# Antibody recognition of a plasmid stabilisation system protein

The target was the plasmid stabilisation system protein from Methylomusa anaerophila.

Target sequence: MVRYKLLIRKGALRQLESIVDYIAQDRPQVAQLQADKILDTIQLLDEFPFMGPITRDPKLAKKNYRVLPVEEYLVLYLINEDEDTVIVERILSAKQYSYYL

Starting antibody Fv, numbered sequentially along each chain: VH: EVQLQESGPSLVKPSQTLSLTCSVTGDSIEGVFWSWIRKFPGNKLEYMGYILSEDNIKYHPSLKSRISITRDTSKNQHYLQLSSVTTEDTATYYCANQSYGYWGEGTLVTVSA VL: DIVLTQSPATLSVTPGDSVSLSCRASQSVDFFFHWYQQKSHESPRLLIKYATTLQSGIPSRFSGSGSGTDFTLSINSVETEDFGMYFCQQSYGNVWTFGGGTKLEIK

The two are predicted to dock like this:
Amino acid sequence: MVRYKLLIRKGALRQLESIVDYIAQDRPQVAQLQADKILDTIQLLDEFPFMGPITRDPKLAKKNYRVLPVEEYLVLYLINEDEDTVIVERILSAKQYSYYL
Amino acid sequence: EVQLQESGPSLVKPSQTLSLTCSVTGDSIEGVFWSWIRKFPGNKLEYMGYILSEDNIKYHPSLKSRISITRDTSKNQHYLQLSSVTTEDTATYYCANQSYGYWGEGTLVTVSA
Amino acid sequence: DIVLTQSPATLSVTPGDSVSLSCRASQSVDFFFHWYQQKSHESPRLLIKYATTLQSGIPSRFSGSGSGTDFTLSINSVETEDFGMYFCQQSYGNVWTFGGGTKLEIK
């Protein structure tokens, strides 16, 4: 069994921070829960890198971008099979980017 | 994997400022709740505060007048400053990642003349 | 502040026994409730988050139950490596707090 390395781009981390900051203004415990759900789902990619389907966006699909929904958010990522590495590129609102699914 | 290491002086004089650094490897400083917690003699734990971002920092009310939690994301470091310390601040100080439940090794800080 | 009261303060058991540790909150914390273990000379580690969710790398003999004000950590067939301190923690209120701890020790 191959365990993939996980790389989360700084841009994706800032996107997660922005999501969590917005929720935390009123409900810090809900913000923590949301952050945990997203990060726990990303962590699964070390064992199941292909669990997210190829995005339905044609331009990104040609580049083999994969998408994982996590409630009202989605995780956009790539797999580098030669280096056994998953690269999380973006964490986005599923409502705004529903066409990626 | 995320690893955390506290560093700073082990002895601080009363009325001085206690300053500690948490160094994080594994590049997960941003977007999660990062905490400072201390353990007093007698195994009592006190949650001192957390930082999510510069706009979202929370302190225990009893410490609010003397505590500062900051970060430097370029260095993957979090910082604790506690001013005007007394012997009652003697404790083992931990930094922690709330999402993964990882705590640093802890550093004993003794406040003594 | 939300006070968490852990009982018993000390629990003496023989390896192989099954045990339950209790934590009661002074007001409802819903499921924003977590369990930590601290062994001698080690840092605390998270066992259970959100009352029932077992963390990666934690043996399946550990489980959590409860919601609101009454929470239980269960260990089925205690192993020698399980002895140490157990702390509950709530993250519902504006001030996050810990319980006083339960010491699990060998009989």
């Amino acid at each position: 069994m191959v365990r993939y390395k996980l790389l989360i781009r700084k841009g994706a981390l800032r996107q997660l921070e922005s999501i969590v900051d917005y929720i935390a203004q009123d409900r810090p415990q809900v913000a923590q829960l949301q952050a945990d759900k997203i990060l726990d789902t990303i962590q699964l990619l070390d064992e199941f890198p292909f669990m997210g389907p190829i995005t339905r966006d044609p331009k990104l699909a040609k580049k083999n971008y994969r998408v994982l929904p996590v409630e009202e958010y989605l995780v956009l990522y790539l797999i580098n099979e030669d280096e056994d590495t998953v690269i999380v590129e973006r964490i986005l609102s599923a409502k705004q980017y529903s066409y990626y699914l | 994997e995320v690893q955390l290491q506290e560093s700073g002086p082990s002895l601080v004089k009363p009325s001085q400022t206690l300053s500690l650094t948490c160094s994080v490897t594994g590049d997960s400083i941003e977007g999660v709740f990062w905490s400072w917690i201390r353990k007093f003699p007698g195994n009592k734990l006190e949650y001192m505060g957390y930082i999510l971002s510069e706009d979202n920092i929370k302190y225990h009310p009893s410490l609010k007048s003397r505590i500062s939690i900051t970060r430097d994301t370029s260095k993957n470091q979090h910082y604790l400053q506690l001013s005007s310390v007394t012997t009652e601040d003697t404790a083992t100080y931990y930094c922690a990642n709330q999402s993964y439940g990882y705590w640093g090794e802890g550093t004993l800080v003794t406040v003594s003349a | 502040d939300i006070v968490l009261t852990q009982s018993p303060a000390t629990l003496s058991v023989t390896p192989g026994d099954s045990v339950s540790l209790s934590c009661r909150a002074s007001q409802s914390v819903d499921f924003f409730f977590h369990w930590y273990q601290q062994k001698s000379h080690e840092s605390p580690r998270l066992l259970i988050k959100y009352a029932t969710t077992l963390q990666s790398g934690i043996p399946s003999r550990f489980s959590g139950s409860g919601s609101g004000t009454d929470f239980t950590l269960s260990i089925n067939s205690v192993e020698t490596e399980d002895f140490g301190m157990y702390f509950c923690q709530q993250s519902y209120g504006n001030v996050w707090t810990f319980g006083g701890g339960t010491k699990l020790e060998i009989k």

All structures and outcomes described here were computed, not measured in an experiment.

## Round 1: light-chain Tyr50Gly

Light-chain Tyr50Gly, in CDR-L2, made the modelled interaction much weaker. The tyrosine had rested against target Leu33 and Asp36, hydrogen-bonding to the backbone of the former and the side chain of the latter. Glycine offers neither ring nor hydroxyl, which probably explains why the variant could not be placed reliably on the target.

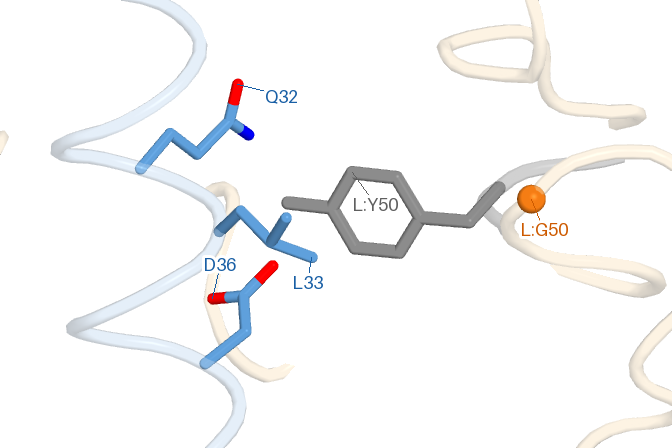
Light-chain Tyr50Gly overlaid on the earlier pose near target Leu33 and Asp36, with the old side chain gray, the new one orange and target residues blue. These views use one predicted model apiece and draw its polar contacts as dashes; the text follows the consensus of the predictions, so the two can differ.

## Round 2: light-chain Phe32Val and Tyr92Leu

With light-chain Phe32Val and Tyr92Leu, the antibody was predicted to bind far more weakly. In CDR-L1, Phe32 had covered target Gln29 and Leu33, whereas valine only grazed Gln29 and Gln32. Leu92, in CDR-L3, met target Gln29 more fully than tyrosine had, but the pose shifted and heavy-chain Ser99 lost its hydrogen bond to target Asp36. The lost aromatic cover is a plausible cause, although neither edit was tested alone.

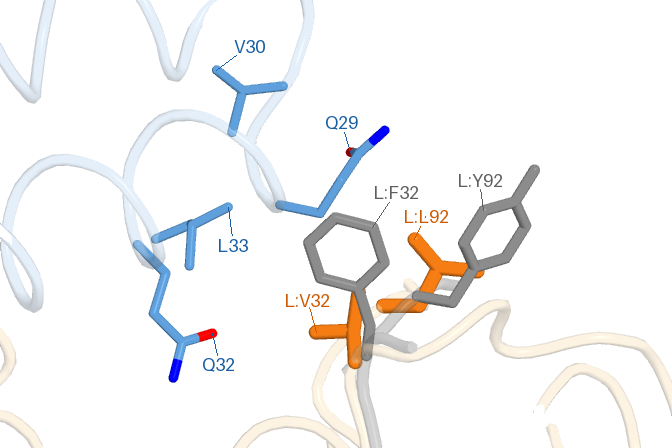
Light-chain Phe32Val and Tyr92Leu beside target Gln29, Gln32 and Leu33.

## Round 3: heavy-chain Tyr100Phe and light-chain Trp96Phe

Heavy-chain Tyr100Phe and light-chain Trp96Phe together made binding much less likely, by the model. Tyr100, in CDR-H3, had leaned on target Leu39, and Trp96, in CDR-L3, on target Gln32. Both positions stayed aromatic, but one lost a hydroxyl and the other its larger indole ring. No dependable pose emerged to show which mattered.

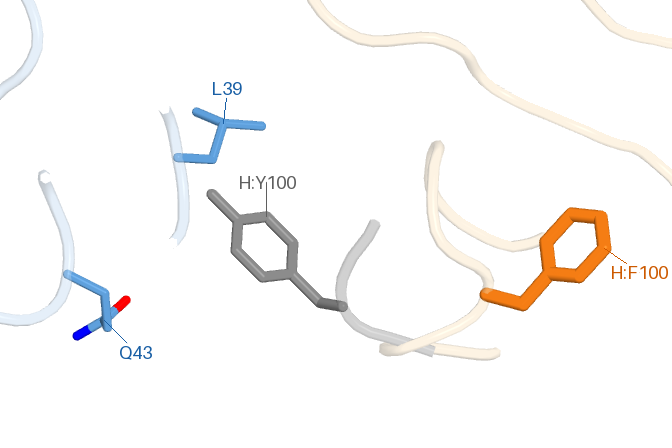
Heavy-chain Tyr100Phe overlaid on the earlier pose near target Leu39 and Gln43.

## Round 4: light-chain Tyr50Asn and Tyr92Leu

The pairing of light-chain Tyr50Asn and Tyr92Leu was computed to be strongly unfavorable, and the binding geometry became uncertain. Asparagine can form hydrogen bonds, but is probably too short to span target Leu33 and Asp36 as Tyr50 did. That reading agrees with round 1, though a contribution from Leu92 cannot be excluded.

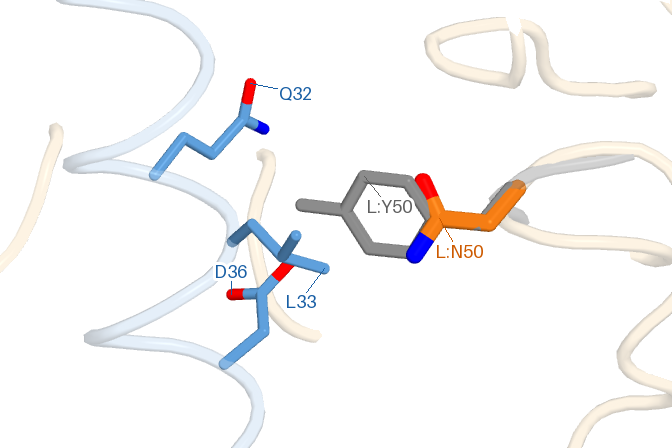
Light-chain Tyr50Asn overlaid on the earlier pose near target Leu33 and Asp36.

## Round 5: heavy-chain Phe33Leu and light-chain Ser91Gly

The modelled interaction weakened sharply with heavy-chain Phe33Leu and light-chain Ser91Gly, and no trustworthy pose remained. Phe33, in CDR-H1, had lain across target Val20, Ala31 and Gln32, while Ser91, in CDR-L3, only brushed target Gln29 and Gln32. The ring seemed the greater loss, but this pair could not establish that.

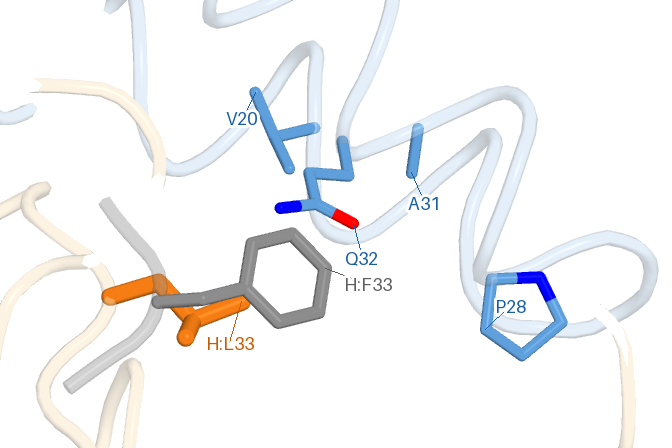
Heavy-chain Phe33Leu overlaid on the earlier pose near target Val20, Ala31 and Gln32.

## Round 6: heavy-chain Ser53Asn

Heavy-chain Ser53Asn, in CDR-H2, was predicted to bind much more weakly. Serine had fitted against target Glu17 while hydrogen-bonding to Asp21. The variant had no well-defined pose, suggesting that a bulkier amide could not reproduce the close fit of a small hydroxyl among these acids.

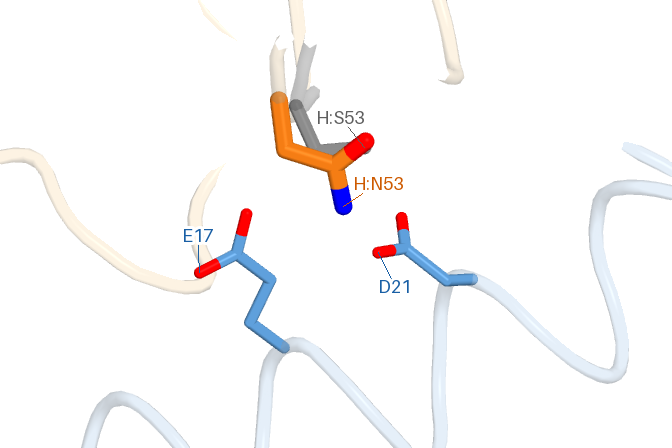
Heavy-chain Ser53Asn overlaid on the earlier pose near target Glu17 and Asp21.

## Round 7: heavy-chain Glu30Leu

Heavy-chain Glu30Leu, in CDR-H1, made the modelled interaction stronger. Glutamate had scarcely reached target Lys10 and Leu13, whereas leucine settled against the hydrophobic target residues Ile8 and Leu39. Heavy-chain Ser28 and Tyr100 also gained hydrogen bonds to the target backbone, at Leu6 and Leu39 respectively. A nonpolar side chain probably suited this surface because it could be buried without the cost of stripping water from a charge. This variant replaced the starting antibody as the incumbent.

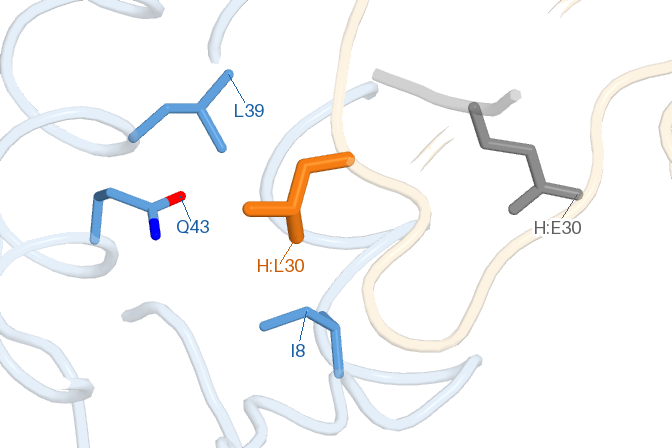
Heavy-chain Glu30Leu near target Ile8 and Leu39, with the old binder overlaid on the new pose.

## Round 8: light-chain Phe32Glu and Lys49Ser

By the model, light-chain Phe32Glu with Lys49Ser was far less likely to bind than the incumbent. The first edit put a charge where a ring had covered target Leu33. The second removed a framework salt bridge to target Asp40. Both made the antibody more negative opposite an acidic stretch, and either could explain the absence of a reliable pose.

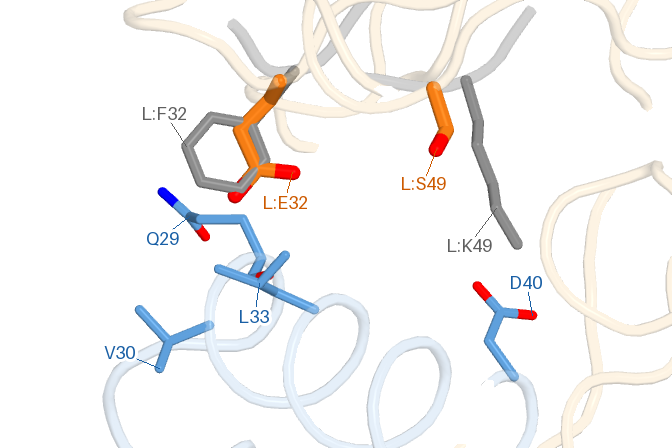
Light-chain Phe32Glu and Lys49Ser with target Gln29, Leu33 and Asp40.

## Round 9: heavy-chain Phe33Leu

On its own, heavy-chain Phe33Leu was computed to be highly unfavorable. The antibody again lacked a convincing placement, so the light-chain edit of round 5 was not needed for that effect. Leucine is hydrophobic, but apparently could not replace a broad, flat ring over target Val20, Ala31 and Gln32.

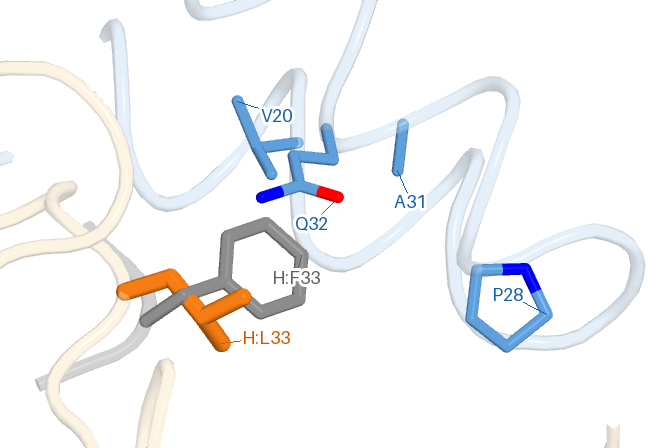
Heavy-chain Phe33Leu overlaid on the earlier pose beside target Val20, Pro28, Ala31 and Gln32.

## Round 10: heavy-chain Tyr100Asn and light-chain Tyr92Asn

The antibody carrying heavy-chain Tyr100Asn and light-chain Tyr92Asn was predicted to bind more tightly. Asn100 gave up the tyrosine's packing and backbone hydrogen bond at target Leu39 and made no lasting contact. Asn92 turned a glancing touch on target Gln29 into a hydrogen bond, a natural pairing between amides.

The pose also moved. Heavy-chain Leu30 left target Ile8 for Lys10 and Leu13, and heavy-chain Ser28 lost its bond to target Leu6. The backbone of heavy-chain Gly31 gained a hydrogen bond to target Glu17. The benefit may have come from this reseating as much as from either side chain. Both edits joined Leu30 in the new incumbent.

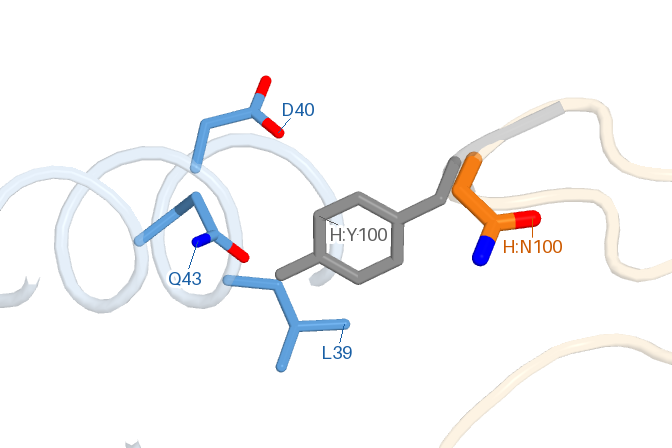
Heavy-chain Tyr100Asn near target Leu39, Asp40 and Gln43.

## Round 11: heavy-chain Lys58His

Predicted binding was weaker after heavy-chain Lys58His, in CDR-H2. Neither residue held a persistent target contact, yet heavy-chain Leu30 came away from target Lys10 and Leu13, and heavy-chain Gly31 lost its bond to target Glu17. The effect appeared indirect, and the contacts did not reveal its route.

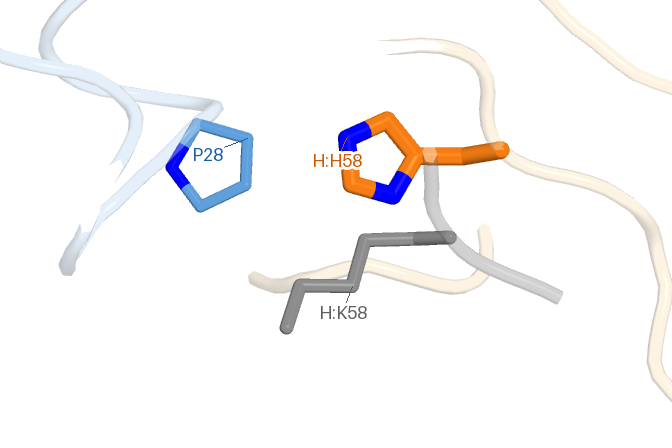
Heavy-chain Lys58His near target Pro28.

## Round 12: heavy-chain Asp55Gly

Heavy-chain Asp55Gly, also in CDR-H2, weakened the modelled interaction. It removed a negative charge close to target Asp21, and new packing appeared, of heavy-chain Val32 and Ser53 on target Glu17 and heavy-chain Phe33 on target Ala35. However, the same Leu30 and Gly31 contacts were lost as in round 11. Glycine may have loosened the loop enough to outweigh any relief of repulsion.

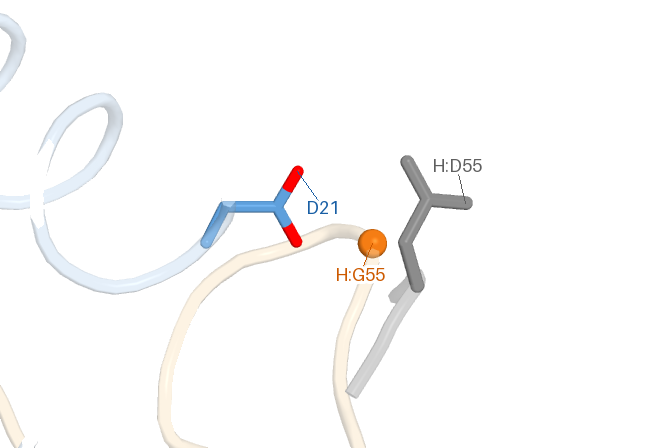
Heavy-chain Asp55Gly near target Asp21.

## Round 13: heavy-chain Phe33Ile

The model made binding far less likely with heavy-chain Phe33Ile and found no dependable pose. Like leucine, branched isoleucine lacks the flat face that had met target Val20, Ala31 and Gln32. The two results suggested that this patch depended on shape as well as hydrophobicity.

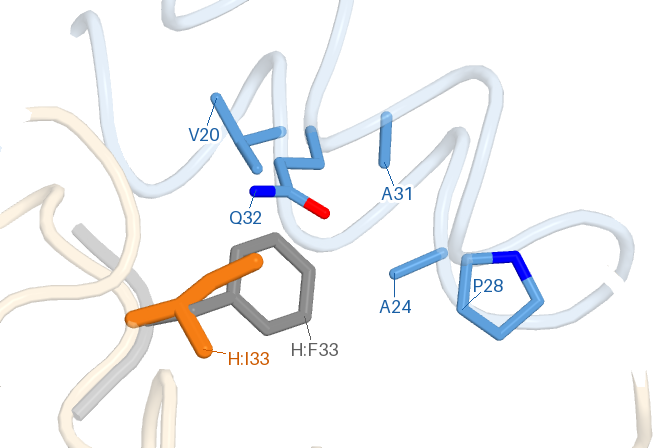
Heavy-chain Phe33Ile overlaid on the earlier pose near target Val20, Ala31 and Gln32.

## Round 14: heavy-chain Ser28Ile and light-chain Lys49Thr

Heavy-chain Ser28Ile combined with light-chain Lys49Thr was computed to be unfavorable. Ser28, in CDR-H1, had only skimmed target Leu13, and isoleucine found no stable partner. Lys49 had by now bridged target Asp36 and Asp40, which short, neutral threonine could not do. The target contacts of heavy-chain Leu30 and Gly31 also disappeared. The lost salt bridges were a likely contributor, though not an isolated one.

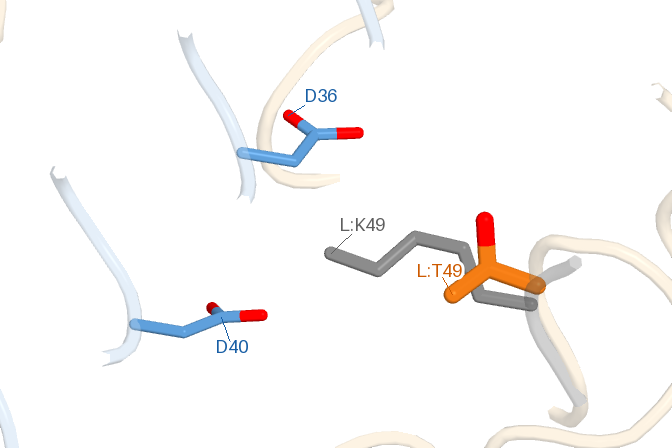
Light-chain Lys49Thr near target Asp36 and Asp40.

## Round 15: light-chain Phe32Leu

Light-chain Phe32Leu was predicted to bind more weakly. Leucine kept contact with target Gln29 but not Leu33. Farther away, heavy-chain Leu30 left target Lys10, heavy-chain Asn56 lost its bond to the target Asp21 backbone, and the heavy-chain Gln98 backbone lost its bond to target Gln32. As with valine in round 2, a smaller side chain seemed unable to span the site.

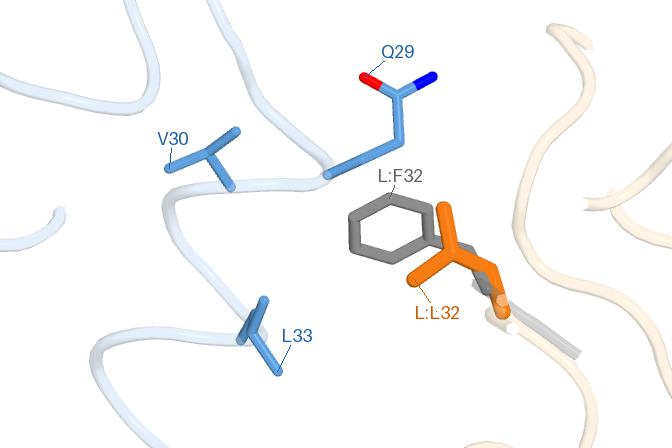
Light-chain Phe32Leu beside target Gln29, Val30 and Leu33.

## Round 16: heavy-chain Asp55Trp

Heavy-chain Asp55Trp left the modelled interaction essentially unchanged, and the incumbent stayed. Tryptophan removed the like charge near target Asp21 but made only faint contact there. The position evidently tolerated bulk, and since neither glycine nor tryptophan helped, the repulsion was probably a minor cost.

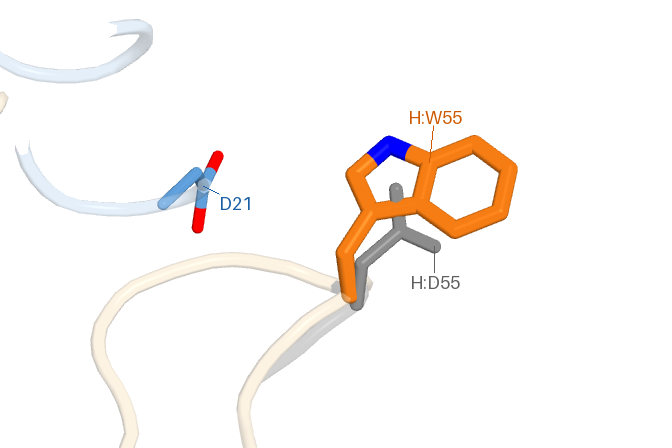
Heavy-chain Asp55Trp near target Asp21.

## Round 17: heavy-chain Leu30Phe and Asn56Glu

Together, heavy-chain Leu30Phe and Asn56Glu were computed to be very unfavorable, leaving the pose unresolved. Asn56, in CDR-H2, had hydrogen-bonded to the side chain and backbone of target Asp21 and rested on Ala24. Glutamate cannot donate such bonds and would face a like charge. Phenylalanine may also have crowded target Lys10 and Leu13, but the effects could not be separated.

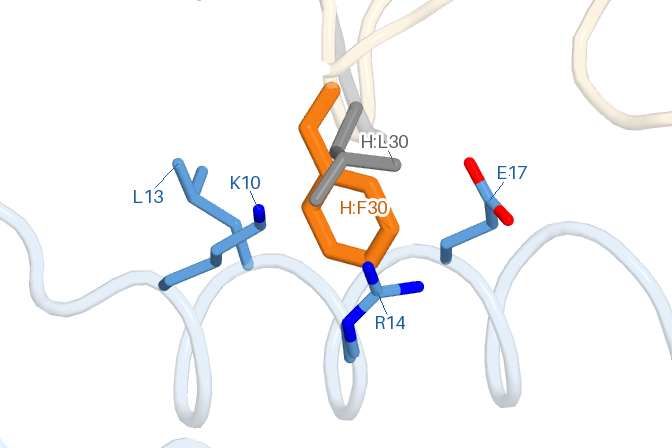
Heavy-chain Leu30Phe overlaid on the earlier pose near target Lys10 and Leu13.

## Round 18: heavy-chain Leu30Gln and light-chain Tyr50His

The modelled interaction became much weaker with heavy-chain Leu30Gln and light-chain Tyr50His. Polar Gln30 lay against target Glu17 instead of Lys10 and Leu13, and heavy-chain Gly31 lost its bond to that glutamate. His50 still met target Leu33 but lost the packing and hydrogen bond at Asp36. Either disruption could have contributed.

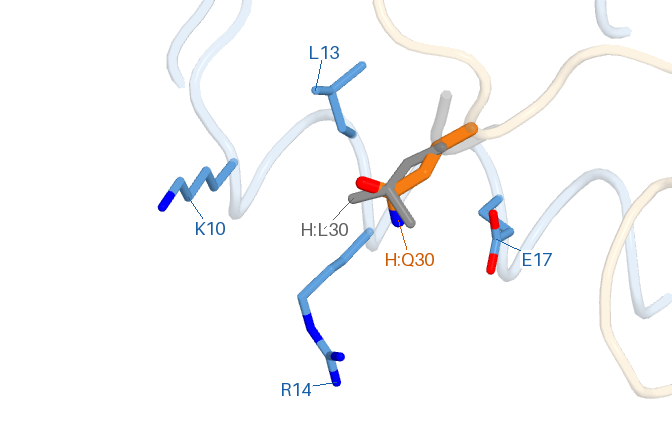
Heavy-chain Leu30Gln near target Lys10, Leu13 and Glu17.

## What the predictions favor

The best design was the incumbent from round 10, carrying heavy-chain Glu30Leu and Tyr100Asn and light-chain Tyr92Asn. It was predicted to bind far more tightly than the starting antibody, with moderate confidence in its modelled interface.

Final sequences: VH: EVQLQESGPSLVKPSQTLSLTCSVTGDSILGVFWSWIRKFPGNKLEYMGYILSEDNIKYHPSLKSRISITRDTSKNQHYLQLSSVTTEDTATYYCANQSNGYWGEGTLVTVSA VL: DIVLTQSPATLSVTPGDSVSLSCRASQSVDFFFHWYQQKSHESPRLLIKYATTLQSGIPSRFSGSGSGTDFTLSINSVETEDFGMYFCQQSNGNVWTFGGGTKLEIK

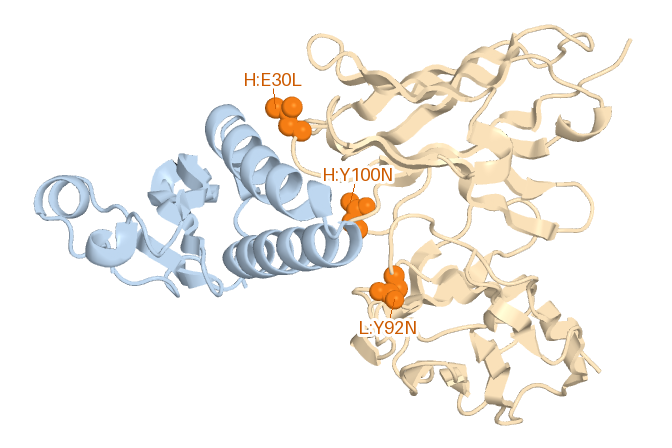
The whole final complex, with the target pale blue, the binder pale orange and side chains that differ from the start as orange spheres.

On this helical surface, the predictions favor aromatic rings at the main packing sites: heavy-chain Phe33 over target Val20, Ala31 and Gln32, light-chain Phe32 over target Gln29 and Leu33, and light-chain Tyr50 across target Leu33 and Asp36. At the edge, they favor leucine at heavy-chain position 30, against target Lys10 and Leu13.

The target's polar groups call for hydrogen-bond donors and positive charge. In the model, heavy-chain Ser53 and Asn56 served target Asp21, while heavy-chain Arg71 and the Gly31 backbone served target Glu17. Heavy-chain Ser99 bonded to target Asp36, light-chain Lys49 bridged target Asp36 and Asp40, and light-chain Asn92 paired with target Gln29.

The predictions argue against shrinking the key rings, enlarging heavy-chain Ser53 or placing glycine at heavy-chain position 55. Less certainly, since the evidence came from paired edits, they disfavor removing light-chain Lys49 or adding acids opposite the target's own.